A nanobody against the small subunit of acetolactate synthase

The surface this nanobody covers is made of β-strands, flanked by part of a helix and by a loop near the end of the chain. It mixes aliphatic side chains with charged ones, and it belongs to the small subunit of acetolactate synthase from an archaeon of the TACK group.

Target sequence: MERVLSVRAFGGLDQLLRVVNALRRGRAEVRGFEVRFIGKEIVALIRVDGGSEEIKWVAKKIYSLPEVKSVDLIENELLENPILG

Starting nanobody: QVQLQESGGGLVQPGGSLRLSCAASGFTLNSGTMSWVRQAPGEGREWVSYIILIIGGTYYADSVKGRFTIARDNVKNTLYLLMDSLKSDDTAVYYCARYRNLVDRYGNVKPFDVWGQGTQVTVSS

Structure prediction before any mutation:
């Protein structure tokens, strides 16, 4: 199952390396990785492939990094059929 | 206190144009998804357009593709819907909404949405 994690964090290359290390330690496969440096923040889009527990584990580890401000999960359902309120 | 406030609706003739605005407060346009959703009288809500804020990717329902454009202005913290070639079928209340699938400290995903009050668009011949 392929998912996209959207990560916003304060910092630069050192903080990016911590995110990459969390990905490396997990069992989810990284299929894509885009990073932008915007002011004092990094914004990363990470395409991961794995079971729900492997993706949950990686998301949790990234969330727990001290410089990370948010983690969002972007699912295909939002791209195709937004949920009616 | 995340809030969304729509404006710019009104009465317009078929073939005309309108620009809807959605002013955001309490957050910046840097994560999650924002969308426009419309509701015609007596009908359910219909998805119109959305933008994935982090990448800027834009998406449209087939019924509006080529006629509507979603855009954002990060300086004004405002989302727009530029509507061209309006038809009577476009008559509806238009809502701005923000969606996030927030990951929490346990790795669980918690859906979160905020809606504005809506702005009426009437296209009459």
């Amino acid at each position: 199952m392929e998912r996209v994690l959207s990560v916003r964090a304060f910092g630069g290359l050192d903080q990016l390396l911590r995110v990459v290390n969390a990905l490396r330690r997990g069992r989810a496969e990284v299929r894509g990785f885009e990073v932008r440096f915007i002011g004092k923040e990094i914004v990363a889009l990470i395409r991961v492939d794995g079971g729900s527990e492997e993706i949950k584990w990686v998301a949790k580890k990234i969330y727990s990094l001290p410089e990370v401000k948010s983690v969002d999960l972007i699912e295909n359902e939002l791209l195709e059929n937004p949920i009616l309120g | 206190q995340v809030q969304l406030q729509e404006s710019g609706g009104g009465l317009v003739q078929p073939g005309g144009s309108l620009r809807l605005s959605c002013a955001a407060s309490g957050f910046t346009l840097n994560s999650g998804t924002m969308s426009w959703v419309r509701q015609a009288p007596g009908e359910g809500r219909e998805w119109v357009s959305y933008i994935i804020l982090i990448i800027g990717g834009t998406y449209y329902a087939d019924s509006v593709k080529g006629r509507f454009t979603i855009a954002r202005d990060n300086v004004k913290n405002t989302l727009y819907l530029l509507m061209d070639s309006l038809k009577s079928d476009d008559t509806a209340v238009y809502y701005c909404a923000r969606y996030r699938n927030l990951v929490d400290r346990y790795g669980n995903v918690k859906p979160f949405d905020v809606w504005g009050q809506g702005t009426q668009v009437t296209v009459s011949s």

Every structure and outcome here is a computed prediction, and none has been measured. Residues are numbered sequentially along each chain, without an antibody numbering scheme.

At the start, the binder's CDR2 rests on target Val43, Leu45, Ile74 and Leu79. Its CDR3 runs along a strand, where binder Asn101 and Val103 form backbone hydrogen bonds with target Leu73 and Val71, and binder Arg100 makes a salt bridge with target Asp72. Each new design mutates the best binder so far, called the working design, and is compared with it.

The first design changes Val103 to Ile and Tyr106 to Glu in CDR3, and is predicted to grip the target about as tightly. Isoleucine keeps valine's backbone bond and its packing against target Ala59 and Val71. Glutamate, like tyrosine, only grazes target Lys56 and Lys60. Elsewhere, binder Arg105 gains a hydrogen bond to the backbone of target Tyr63, while binder Trp47 and Tyr50 lose contacts with the target's loop. Neither mutation is kept.

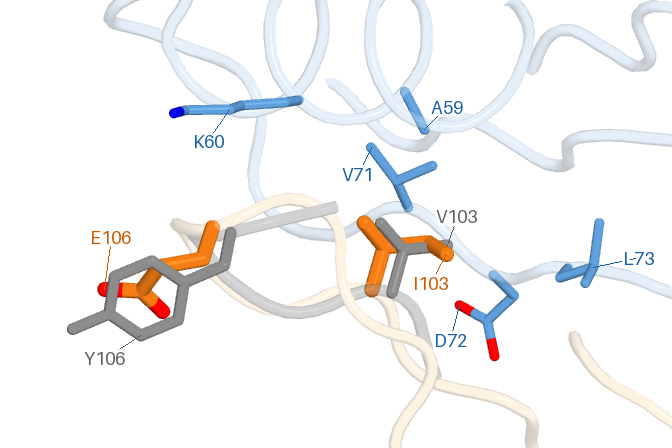
Val103 to Ile and Tyr106 to Glu near target Ala59, Lys60 and Val71, with old side chains gray, new ones orange and target residues blue. Here and below, any dashes link polar atoms that lie close in one sampled model; the text follows the consensus of the predictions, so the two can differ.

Val103 to Leu is modelled as strongly unfavorable. The contacts with target Ala59 and Val71 give way to an uncertain placement of the binder, so valine stays. Valine and isoleucine both branch at the β-carbon and favor an extended backbone. Leucine branches farther out, and may be less suited to pairing with the target's strand.

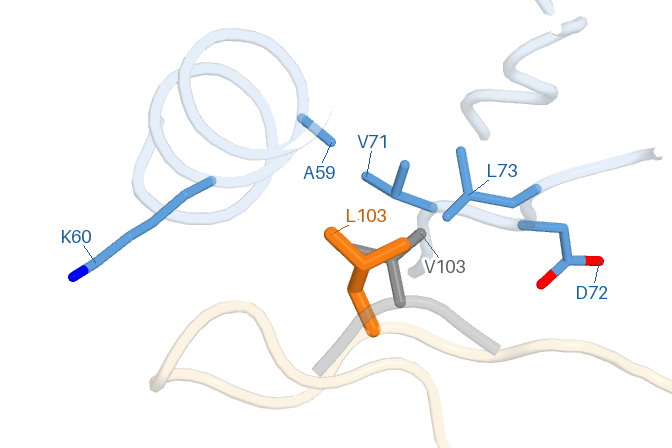
Val103 to Leu beside target Ala59, Val71 and Leu73.

Versus the working design, a binder with Tyr99 to Arg and Tyr106 to Glu is predicted to bind worse. Both CDR3 tyrosines are peripheral, Tyr99 brushing target Ile83 and Tyr106 the helix lysines, yet the mutant finds no reliable position and is dropped. Since Glu106 is tolerated in the first design, suspicion falls on Arg99, though it is not tested alone.

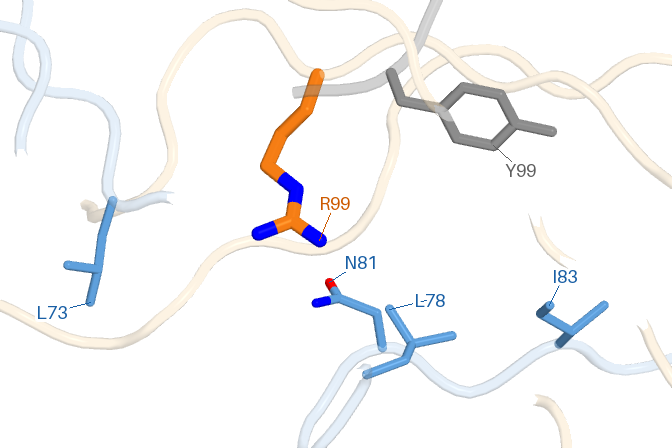
Tyr99 to Arg near target Leu73, Leu78 and Ile83.

The computed effect of Ile55 to Phe with Tyr99 to Arg is strongly negative. Ile55, in CDR2, lies against target Leu45, but the mutant's pose is too uncertain to show what the ring does there. Arg99 is again present in a poor design, although the two mutations cannot be separated. The pair is discarded.

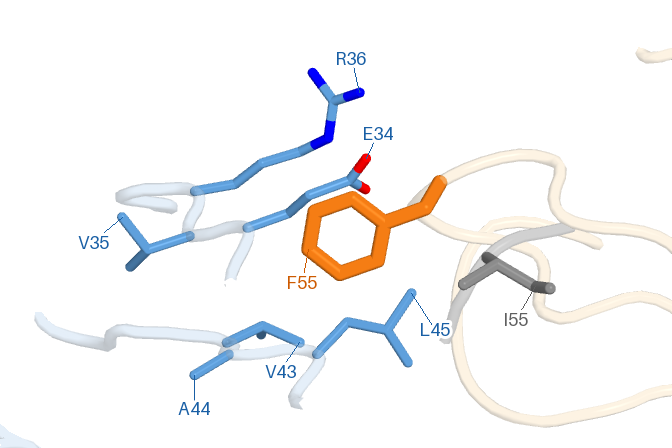
Ile55 to Phe with target Glu34, Arg36, Val43 and Leu45.

If the binder takes Tyr106 to Val and Gly107 to Phe, it is expected to bind far less strongly. The original CDR3 residues only skim target Lys56 and Lys60, and the mutant cannot be placed with confidence, so contacts offer no explanation. Glycine permits backbone angles that other residues resist, and the loop may need that freedom. Both mutations are set aside.

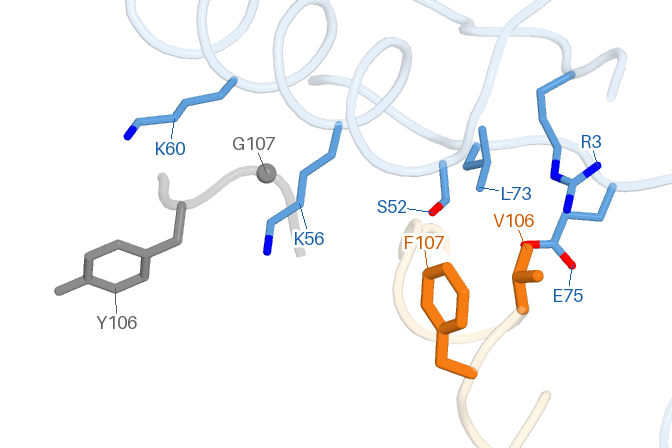
Tyr106 to Val and Gly107 to Phe, laid onto the earlier design's pose, near target Lys56, Lys60 and Leu73.

Introduced together into CDR2, Ile55 to Phe and Gly57 to Tyr improve the predicted affinity. Where isoleucine meets only target Leu45, phenylalanine also covers Glu34, Arg36, Val43 and Ala44. Binder position 57, previously without a steady contact, now packs against target Glu34 and Leu45 and hydrogen-bonds to the glutamate. Nearby, binder Ile54 trades target Leu45 for Ile38.

Broad rings plausibly suit this sheet because they can lie across both aliphatic residues and the carbon stems of charged ones. The gain belongs to the pair, though it suggests that Phe55 is not by itself the trouble in the earlier combination with Arg99. Both mutations enter the working design.

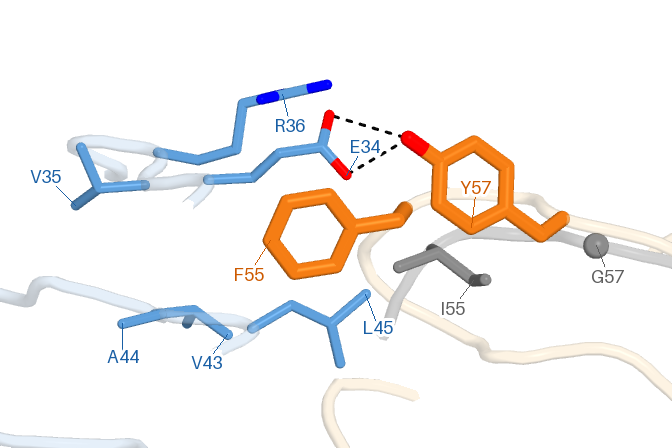
Ile55 to Phe and Gly57 to Tyr with target Glu34, Arg36, Val43 and Leu45.

The Gly107 to Tyr form of the binder is predicted to grip far less tightly. Glycine's faint contact with target Lys56 and Lys60 is replaced by no dependable pose, and glycine is retained. This single mutation strengthens the inference that CDR3 needs either glycine's flexibility or its small size here.

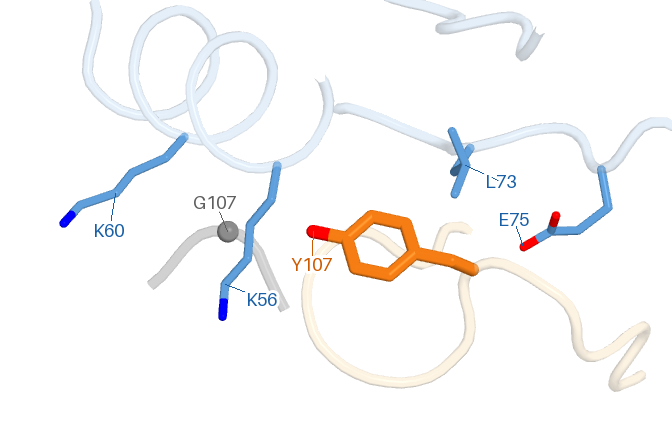
Gly107 to Tyr, laid onto the earlier design's pose, near target Lys56, Lys60, Leu73 and Glu75.

Asp104 to Glu, in CDR3, is computed to be highly unfavorable. The longer side chain packs against target Tyr63, which aspartate hardly reaches, but the binder shifts. Its Arg100, Arg105 and Asn108 lose contacts with target Ser70, Tyr63 and Lys56, respectively, and new contacts from binder Trp47 and Tyr99 apparently do not compensate. Keeping the charge is not enough, and aspartate stays.

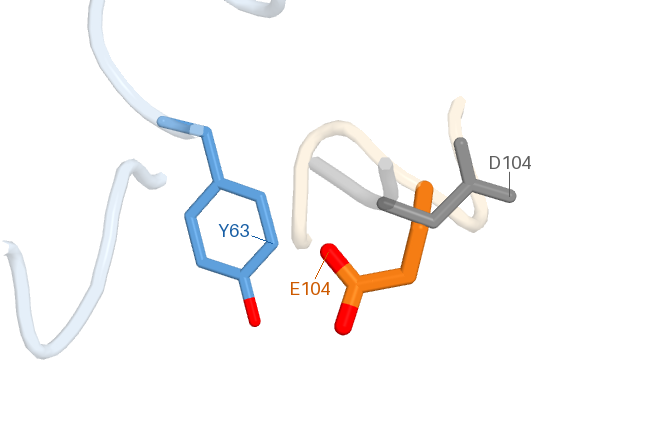
Asp104 to Glu beside target Tyr63.

Against the working design, Asn101 to Val with Asp104 to Ile is predicted to bind far worse. Asn101 holds target Leu73 through packing and through both backbone and side-chain hydrogen bonds, while Asp104 has little contact. The mutant has no trustworthy pose and is dropped. Valine cannot make the side-chain bond, but either mutation could be responsible.

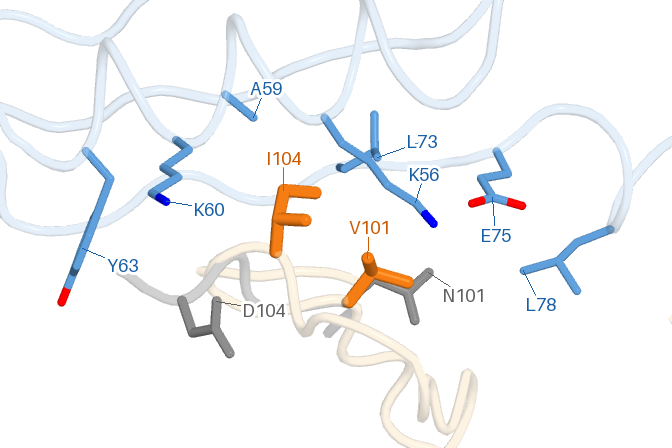
Asn101 to Val and Asp104 to Ile with target Lys60, Tyr63 and Leu73.

The modelled effect of Arg105 to Glu is roughly neutral. Both side chains lean on target Tyr63 from CDR3, which suggests that this contact uses their methylene groups and is largely indifferent to the charge at the tip. The working design keeps arginine.

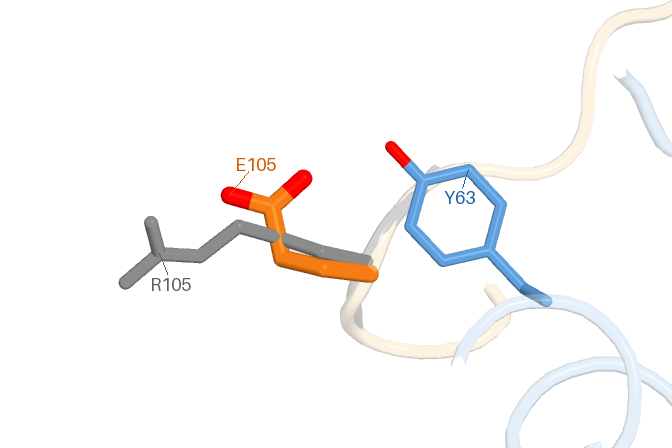
Arg105 to Glu beside target Tyr63.

If Asp104 is changed to Tyr, the binder is expected to bind much less strongly. The ring reaches target Lys60 and Tyr63, but the pose moves again. Despite new contacts elsewhere, binder Val103 loses its backbone bond and packing with target Val71, and binder Arg100 loses its bond to target Ser70. Added contact on the helix seems to cost alignment along the strand, and the mutation is rejected.

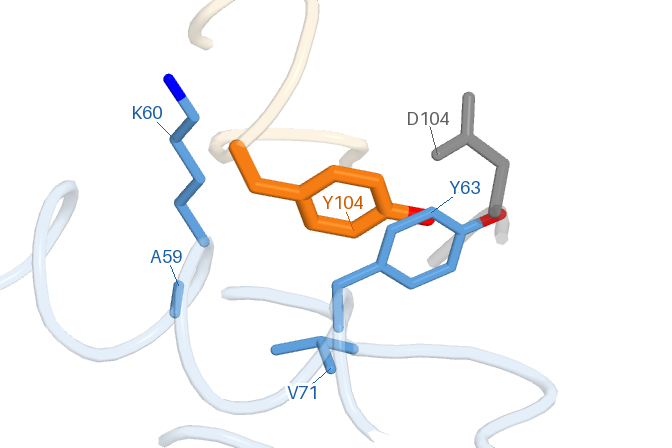
Asp104 to Tyr, with the old binder laid onto the new pose, near target Lys60, Tyr63 and Val71.

Introduced into CDR1, Leu29 to Asp gives an improved predicted affinity. Leucine has no lasting contact with the target, whereas aspartate lies against target Arg8 and forms a salt bridge with it. Binder Tyr50 also gains a hydrogen bond to target Asn76. Giving the arginine an oppositely charged partner is the likely benefit, and Asp29 is carried forward.

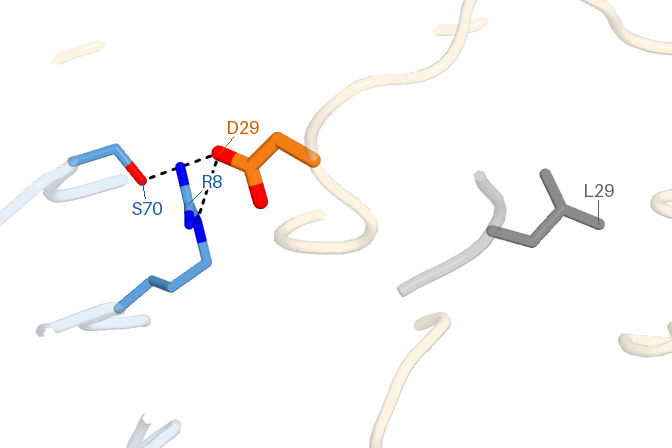
Leu29 to Asp, with the old binder laid onto the new pose, near target Arg8 and Ser70.

The Tyr50 to Arg form is modelled as gripping about as tightly. This CDR2 position exchanges a hydrogen bond to target Asn76 and packing against Leu79 for a salt bridge with Glu77 and packing against Leu78. The trade along the target's loop appears even, and it is not adopted.

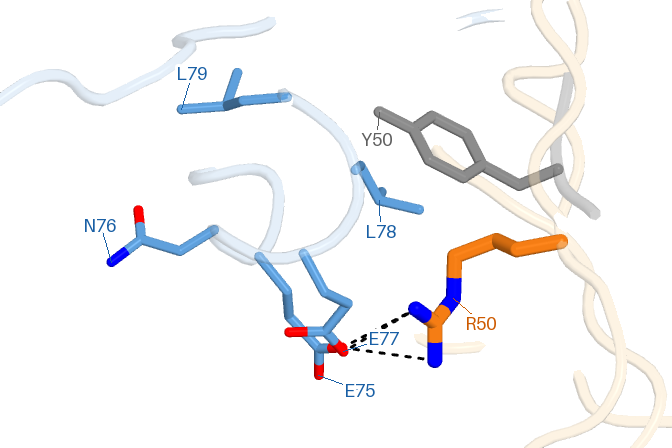
Tyr50 to Arg with target Asn76, Glu77, Leu78 and Leu79.

Gly32 to Arg, in CDR1, is predicted to be very unfavorable. Glycine scarcely meets target Asp72, while arginine forms a salt bridge with it but also comes close to the positive charge of target Arg8. Binder Thr33, Tyr50 and Phe55 lose contacts with target Ile74, Asn76 and Ala44, respectively. Repulsion and added bulk probably outweigh the new ion pair, so glycine remains.

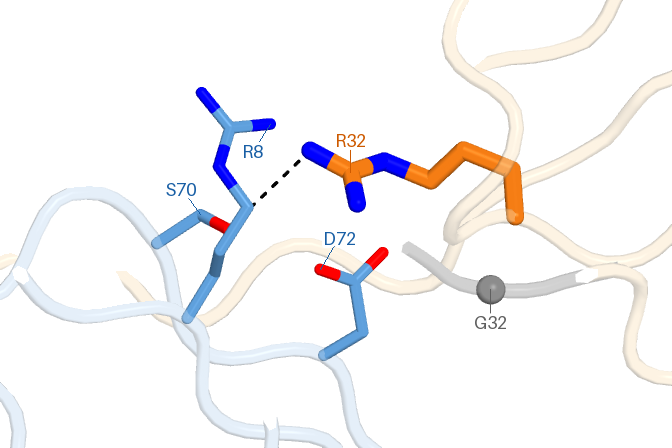
Gly32 to Arg near target Arg8, Ser70 and Asp72.

Compared with the working design, Tyr50 to Phe is predicted to bind better. Removing the hydroxyl ends the hydrogen bond to target Asn76, but the ring now packs against Asn76 and Leu78 as well as Leu79. The pose shifts, bringing binder Trp47 of the framework onto target Asn76 and Glu77, and binder Tyr59 onto target Leu79. A wholly nonpolar ring may let this leucine-rich loop settle more closely against the binder. Phe50 joins the working design.

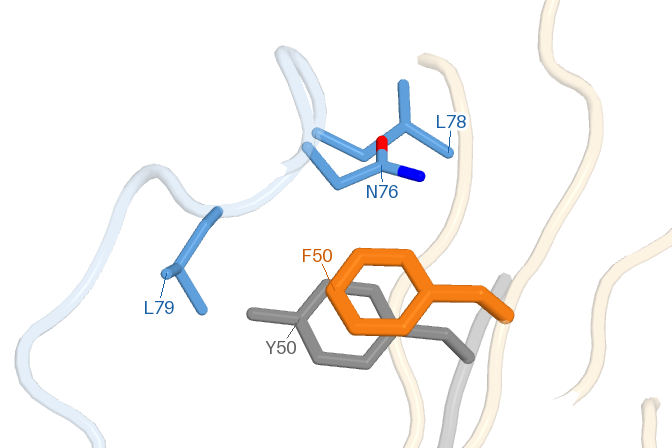
Tyr50 to Phe with target Asn76, Leu78 and Leu79.

The effect of Phe50 to Tyr with Tyr57 to Phe on predicted binding is negative. The restored Tyr50 only brushes target Ile74, Glu75 and Asn76, and binder Tyr59 leaves target Leu79. Phe57 still rests on target Glu34 and Leu45, but loses the hydrogen bond to Glu34 and the contact with Leu84. Both sites give something up, so neither takes sole blame, and the pair is not kept.

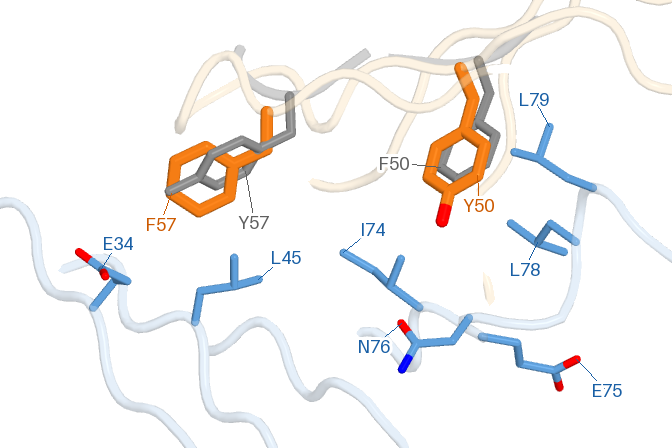
Phe50 to Tyr and Tyr57 to Phe with target Glu34, Leu45, Asn76 and Leu79.

With Asp104 changed to Val, the binder is expected to bind far less strongly. No credible pose emerges, which aspartate's slight contact with target Tyr63 cannot explain. Acidic, aromatic and branched replacements have all fared badly, so the short carboxylate may help to hold the shape of CDR3 itself. It is retained.

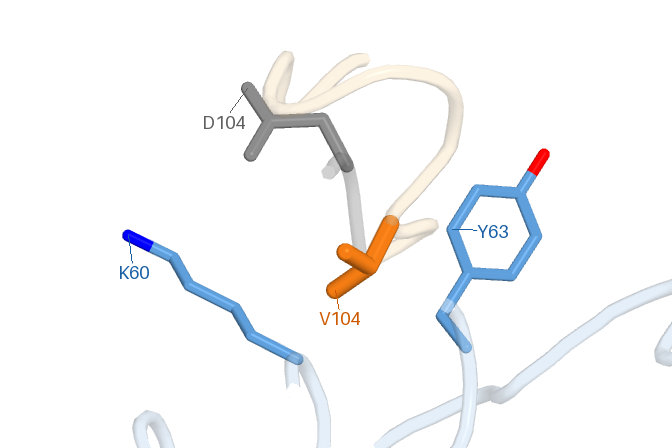
Asp104 to Val near target Lys60 and Tyr63.

Introduced into CDR2, Phe55 to Lys severely compromises the computed affinity. Phenylalanine spans target Glu34 through Arg36 and Val43 through Leu45, whereas the lysine mutant cannot be reliably positioned. Although lysine might in principle pair with Glu34, it lacks a flat nonpolar face and would probably bring positive charge near Arg36. Phenylalanine stays.

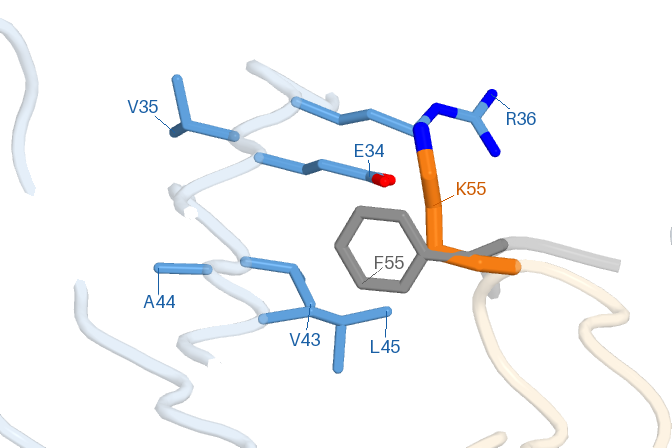
Phe55 to Lys with target Glu34, Arg36, Val43 and Leu45.

The best design overall carries Leu29 to Asp, Tyr50 to Phe, Ile55 to Phe and Gly57 to Tyr. It is predicted to bind far better than the starting nanobody, and its interface is modelled with confidence.

Final nanobody: QVQLQESGGGLVQPGGSLRLSCAASGFTDNSGTMSWVRQAPGEGREWVSFIILIFGYTYYADSVKGRFTIARDNVKNTLYLLMDSLKSDDTAVYYCARYRNLVDRYGNVKPFDVWGQGTQVTVSS

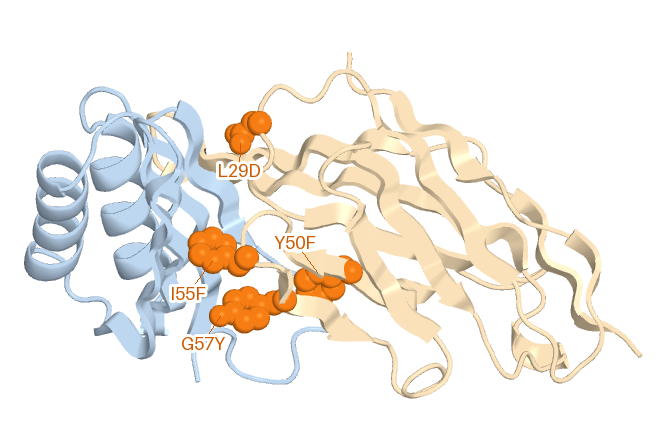
The whole final complex, with the target pale blue, the binder pale orange and the side chains that differ from the start as orange spheres.

For this target, the predictions favor an aromatic CDR2 beside an undisturbed CDR3. Binder Phe55 and Tyr57 together cover the sheet around target Leu45, with the tyrosine hydroxyl meeting Glu34, while binder position 50 does best with a plain phenyl ring against target Leu78 and Leu79. In CDR1, aspartate at position 29 suits target Arg8, even though it also lies near target Asp72.

In CDR3, the predictions favor keeping Arg100 opposite target Asp72, Asn101 on target Leu73, and a β-branched residue at position 103 paired with target Val71. Position 105 accepts arginine or glutamate. They argue against replacing Asp104, putting bulky residues at Gly32 or Gly107, placing lysine at position 55 and, less certainly, placing arginine at position 99. A new contact is unlikely to help if it disturbs the hold of CDR3 along the target's strand.